# Nanobody replacements at the surface of an IPT/TIG domain-containing protein

The target was an IPT/TIG domain-containing protein from Roseateles.

Target sequence: MPNTYYVQAQVDTPTGQIAVANYYIDKKCSQPATLPLSVALSAGACTIIQATDSTLTLVGAVFKTIGGVPVLTSNNFYPASQGSVSISMPTDDMVTKGVVLLFSDPLQVSALYPTSDPQITNET

Starting nanobody sequence: QVQLVESGGGLVQPGGSLRLSCVASGFASLGLSINFMGWFRQAPGKEREGLSLIAVDPSGTTSYSDSVKGRFTISRDNAKNTVYLQMNSLKPEDTAVYYCVAGPSVALIDFAYWGQGTQVTVSS

In silico complex, binder last:
């Protein structure tokens, strides 16, 4: 199983307020990934890289709780760098993290577009 | 050598139209990819402003700033590495130097390649 996934995202046409994301195992976004995203227990992280043929910029990821109020802190926000974000995963325990990716549009400086997924699981 | 060459600028009356073109060359011979193209502009004394982006094959997704949405249309000729900006309903505040941008990823736009610019002047 790969430890790096690729994301292709676009603004949701009906609402204009969220990003619709599709996930891939390859850089050219031709081989779809299965959700939830899986990484090896030994990997220590899941890396998500935005597709190169996008008009949006991946700016970060937020770890959210089930049914809870989303709270941005240094403990649950992963900043992206140059279209890549790494979400830390424990190496000594199997967990599932519910993640929201945040995309910006370089032409719409006041807008952020959250995704509804992905869940990320580490496995043996 | 990578080169982006804009053309189609000029003087036009308010309410008029212009079509800008930008031809990219030198990318393939240097092993560089073009995965997005776009248009920015800069008026005297102002910061450079993003106008429109287009993702290259296969997505072709477009994005527009609010200041030009509905009036400007970006399009691309994939066979010729050429991007166009159709500008309608031009206003005096559209007066600027218009720059073409291209590169491997919107997430790396600060390191993208830029043209020398073409002047557009909208006045009575």

All structures and effects here were computed by a prediction model, and none was measured.

## The rim of the CDR2 and CDR3 contacts

Given I109L (nanobody residues are numbered sequentially), the first candidate was expected to bind about as well as the starting design. In the binder's CDR3, Ile109 had no consistent contact with the target, and Leu109 only grazed target Pro106. Elsewhere, binder Asn35 gained packing against target Asp53, while binder Ser59 lost its hydrogen bond to that residue's backbone. The starting design remained the running best.

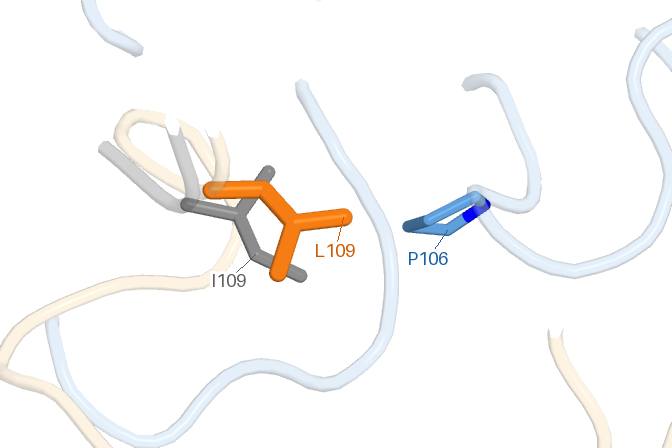
I109L beside target Pro106, with the old side chain in gray, the new one in orange and target residues in blue. In every panel, a dashed line is a polar contact in that particular model; some don't hold up in repeat predictions, and the text doesn't count them.

Candidate I54N+P58H behaved in the model as a poorer binder than the running best. In CDR2, binder Ile54 had lightly touched target Thr55, and binder Pro58 had brushed target Asp53. The candidate could not be placed reliably, so its contacts were unknown. Losing a hydrophobic side chain or a rigid proline may have unsettled the loop, but neither replacement was tested alone.

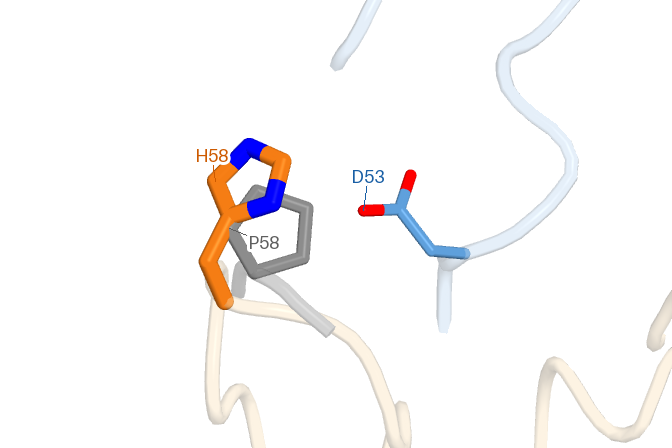
P58H on the binder, shown with target Asp53.

With T61I on the binder, predicted affinity roughly matched the running best. Thr61 in CDR2 had skimmed target Gln10 and Thr55, whereas the larger, nonpolar isoleucine packed against Gln10. The closer contact brought no evident benefit, and the replacement was not kept.

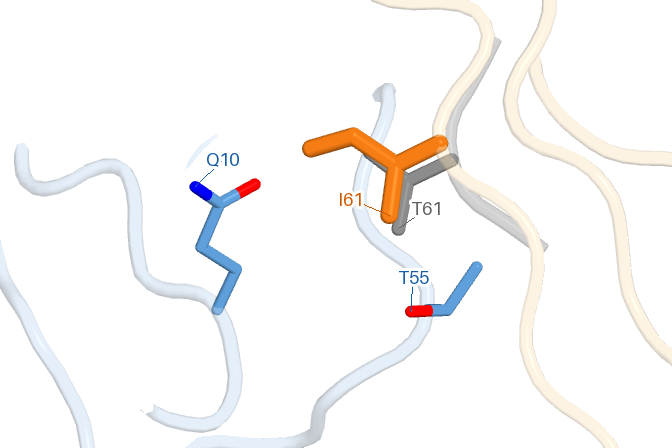
T61I on the binder, shown with target Gln10 and Thr55.

Per the model, A55D+A107T probably impaired recognition of the target severely. Binder Ala55 had rested against target Asp53, and binder Ala107 had made glancing contact with target Gln50, Thr57, Gln82 and Gly83. No dependable arrangement emerged for the new complex. A carboxylate beside target Asp53 could have been repelled, although crowding by the branched threonine could also have contributed.

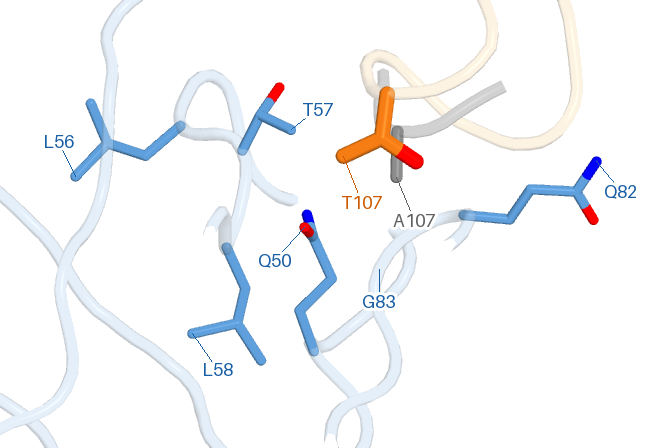
A107T laid onto the earlier design's pose, among target Gln50, Leu56, Thr57, Leu58, Gln82 and Gly83.

The replacement set S105D+L108G was predicted to underperform the running best by a wide margin. In CDR3, binder Ser105 had just reached target Gln50 and Thr52, while binder Leu108 had packed against target Gln82. The model left the candidate's position uncertain. Glycine removed a packing side chain and aspartate added a charge at the interface, and either might explain the decline.

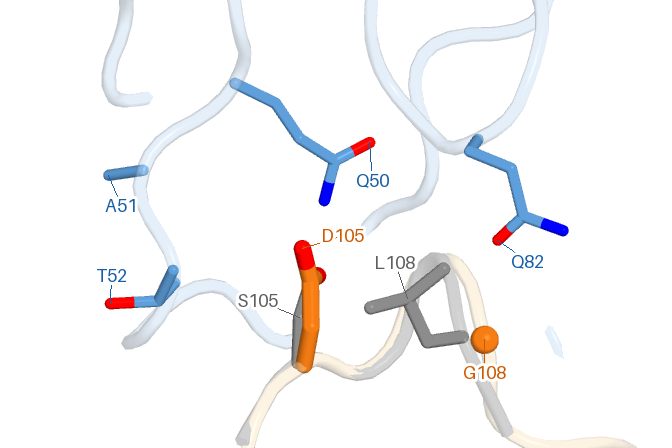
S105D+L108G, shown with target Gln50, Ala51, Thr52 and Gln82.

## The CDR2 turn and the flanks of CDR3

Given V56A+I109L, the candidate was expected to surpass the running best in binding the target. Binder position 56 only brushed target Asp53, whether as valine or alanine. The other changes repeated those of I109L alone: binder Leu109 grazed target Pro106, binder Asn35 packed against target Asp53, and binder Ser59 lost its bond to the Asp53 backbone.

Because I109L alone had been neutral, the comparison pointed to V56A, by itself or in concert with the leucine. The contacts did not explain the gain. Both replacements were carried forward.

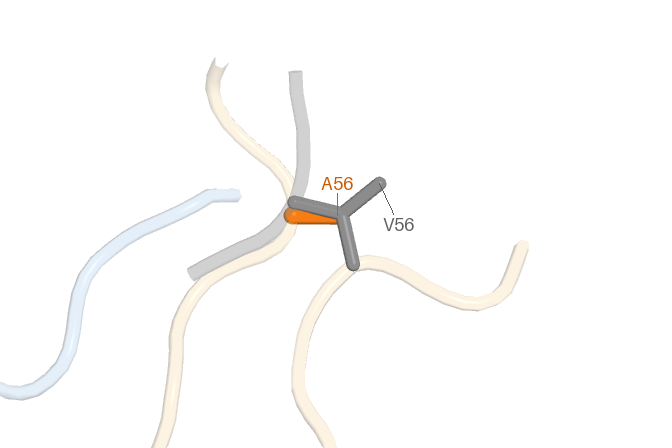
V56A on the binder, with no target residue near enough to be drawn.

Candidate P104N+F111Q behaved computationally as an improved binder and became the running best. Binder Asn104 touched target Thr52 as lightly as proline had, and binder Gln111 kept the phenylalanine's marginal contact with target Gln82. These contacts offered no explanation. A freer CDR3 backbone or a more polar edge might have helped, but the two effects could not be separated.

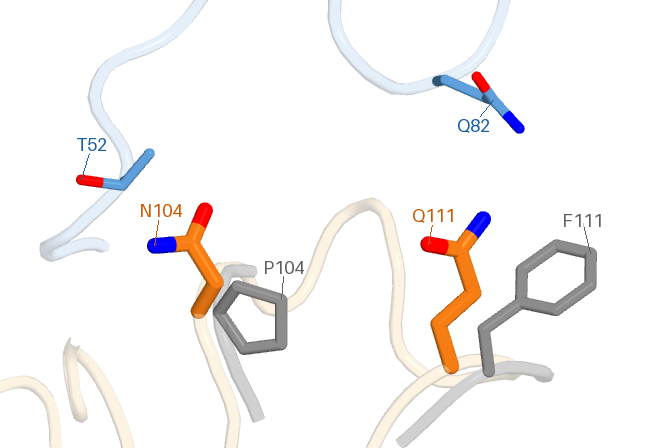
P104N+F111Q, shown with target Thr52 and Gln82.

With D57G on the binder, modelled affinity increased relative to the running best. Binder Asp57 had sat at the fringe of target Asp53, placing like charges near each other. Gly57 instead hydrogen-bonded to Asp53 through its backbone, and binder Ser59 gained bonds to the same residue through both backbone and side chain. Removing the charge and adding glycine's flexibility probably let the turn settle around the target's aspartate. D57G was carried forward.

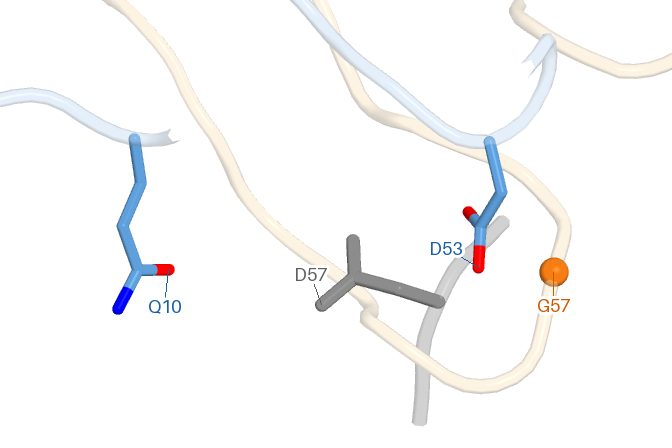
D57G on the binder, shown with target Gln10 and Asp53.

## CDR1 and CDR2 at target Thr52 and Asp53

Per the model, N35Y+G60D probably weakened recognition greatly. In CDR1, binder Tyr35 packed against target Thr52 as asparagine had, while binder Asp60 lost the faint contact that glycine had made with target Asp53. The backbone bonds from binder Gly57 and Ser59 to Asp53 disappeared, as did the packing of binder Leu53 against target Pro106. The bulky ring, the new acid in the turn, or both may have displaced CDR2.

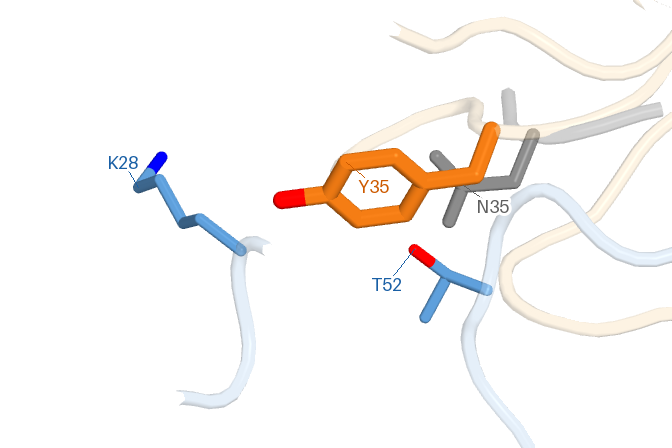
N35Y on the binder, shown with target Lys28 and Thr52.

The replacement set N35F+A55T stood below the running best in the prediction. Binder Phe35 kept only a trace of the asparagine's packing against target Thr52. Binder Thr55 retained alanine's packing against target Asp53 and Ser54 and added a hydrogen bond to Asp53. Binder Ala107 gained packing against target Gln50, but binder Ser59 lost a bond to the Asp53 backbone that was present in the running best. The added contacts apparently did not offset the losses, though neither replacement could be singled out.

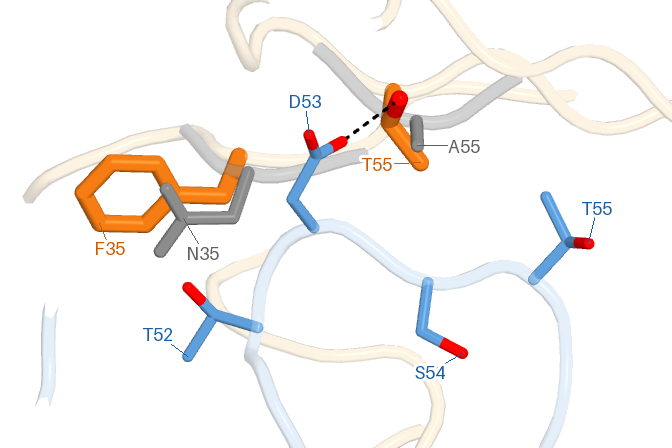
N35F+A55T, shown with target Thr52, Asp53, Ser54 and Thr55.

## Along the target from Thr52 to Thr57

Given V106S, the candidate was expected to fall far short of the running best in binding. Binder Val106 had packed against target Thr55 and Pro106, with its backbone hydrogen-bonded to target Thr57. Serine kept the Thr55 and Thr57 contacts and added bonds to the backbone of target Ser54 and Leu56. However, the packing against Pro106 was lost, along with that of binder Ser105 against target Thr52. Nonpolar contact seemed worth more here than new hydrogen bonds, which must first displace bonds to water.

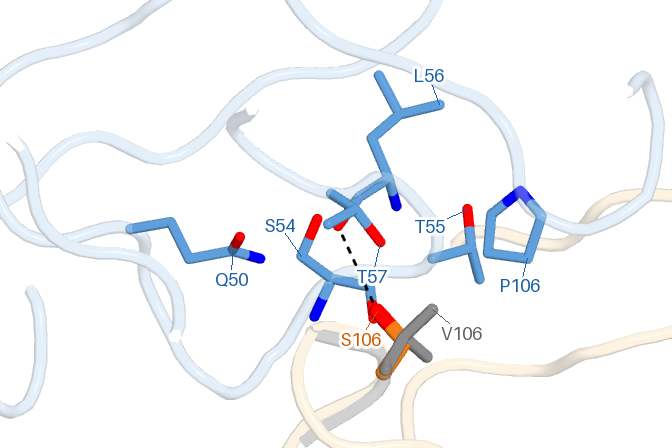
V106S among target Gln50, Ser54, Thr55, Leu56, Thr57 and Pro106.

Candidate A55N+S105Q behaved in the model as a badly compromised binder. In the running best, binder Ala55 lay against target Asp53 and Ser54, and binder Ser105 against target Thr52. With larger amides at both positions, no trustworthy placement was found. Crowding at one or both sites was a plausible cause.

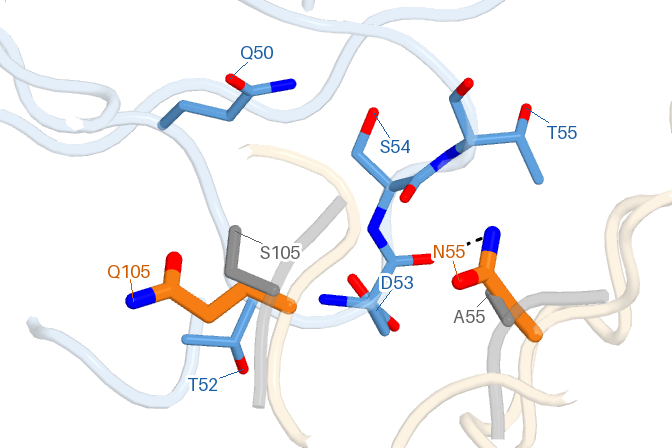
A55N+S105Q, shown with target Gln50, Thr52, Asp53, Ser54 and Thr55.

With V106T on the binder, computed affinity decreased relative to the running best. Threonine preserved valine's packing against target Thr55 and its backbone bond to target Thr57, and added hydrogen bonds to Thr57 and the target Leu56 backbone. Binder Ala107 also gained packing against target Gln82. As with serine, position 106 no longer packed against target Pro106, nor binder Ser105 against target Thr52. The milder decline suggested that a valine-like branched shape helped but could not make up for the lost methyl group.

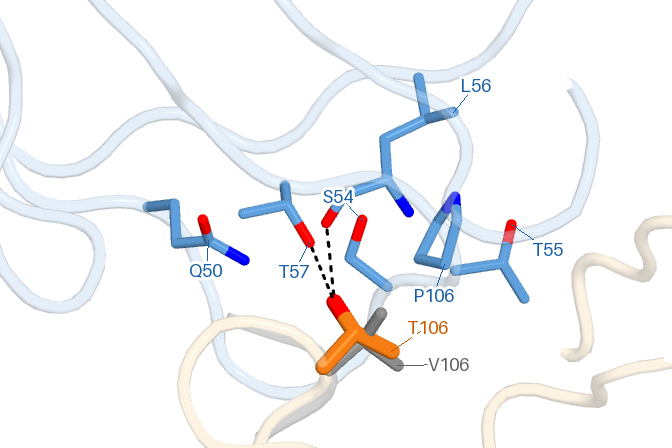
V106T among target Gln50, Ser54, Thr55, Leu56, Thr57 and Pro106.

Per the model, S105E probably did great harm to recognition. Binder Glu105 packed against target Thr52 just as serine had, so the contacts did not account for the drop. This replacement isolated position 105, where aspartate and glutamine had appeared only in pairs. All three results fitted a preference for a small, uncharged side chain.

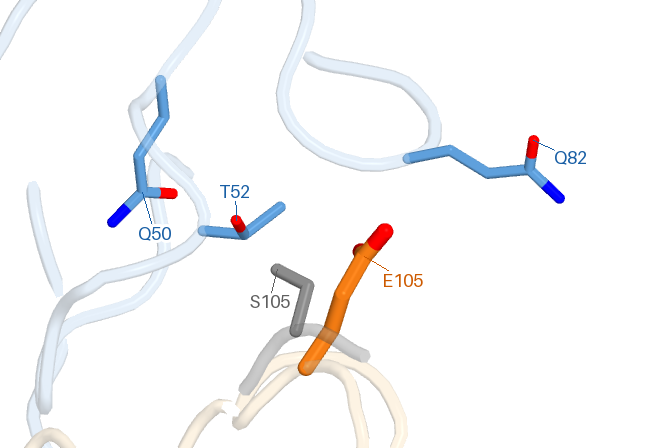
S105E on the binder, shown with target Gln50, Thr52 and Gln82.

The replacement set N35S+S59N was predicted to underperform the running best. Binder Ser35 kept the packing against target Thr52 and added a hydrogen bond to it. Binder Asn59, however, made no lasting contact, giving up all of serine's bonds to target Asp53, and binder Leu53 stopped packing against target Thr55. The broken Asp53 network seemed the likelier cause, although S59N was not tested alone.

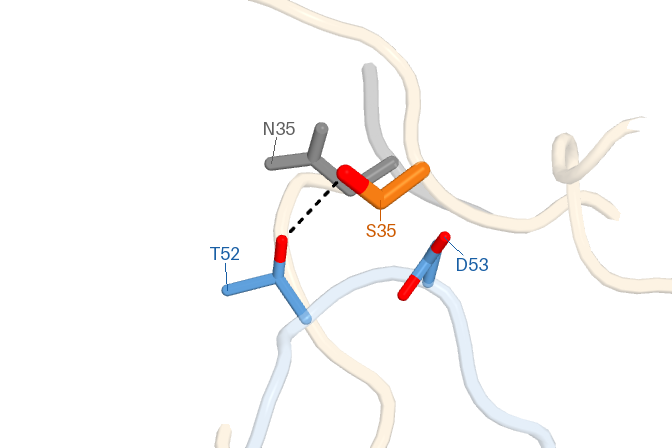
N35S on the binder, shown with target Thr52 and Asp53.

## The whole interface

The best design overall carried V56A+D57G+P104N+I109L+F111Q. It was predicted to bind far better than the starting design, and its interface was modelled with moderate confidence.

Final nanobody sequence: QVQLVESGGGLVQPGGSLRLSCVASGFASLGLSINFMGWFRQAPGKEREGLSLIAAGPSGTTSYSDSVKGRFTISRDNAKNTVYLQMNSLKPEDTAVYYCVAGNSVALLDQAYWGQGTQVTVSS

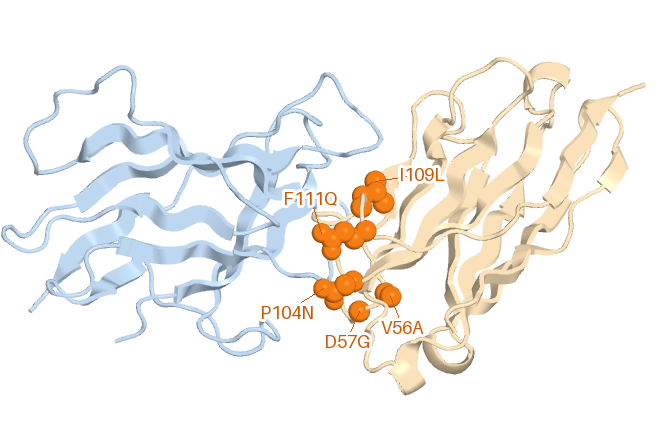
The final complex, with the target in pale blue, the binder in pale orange and side chains that differ from the start as orange spheres.

The predictions favored a binder that met the target's Thr52 to Leu56 loop with compact, uncharged residues. Around target Asp53, that meant binder Ala55 for packing and binder Gly57 and Ser59 for hydrogen bonds, with alanine at position 56. Target Thr52 was best met by binder Asn35 and a small Ser105, and target Thr55 and Pro106 by the nonpolar binder Val106 and Leu53.

Binder Leu108 supplied packing against target Gln82. In the framework, binder Ser63 hydrogen-bonded to target Asp105, and binder Asp66 and the Tyr64 backbone to target Gln108. These framework residues, like Leu53, were never varied.

Single replacements argued most clearly against acidic side chains at binder positions 57 and 105, and against trading Val106's packing for a hydroxyl's hydrogen bonds. Paired replacements also suggested, less certainly, avoiding aromatic rings at binder position 35, anything larger than alanine at 55, and the loss of Ser59 or Leu108.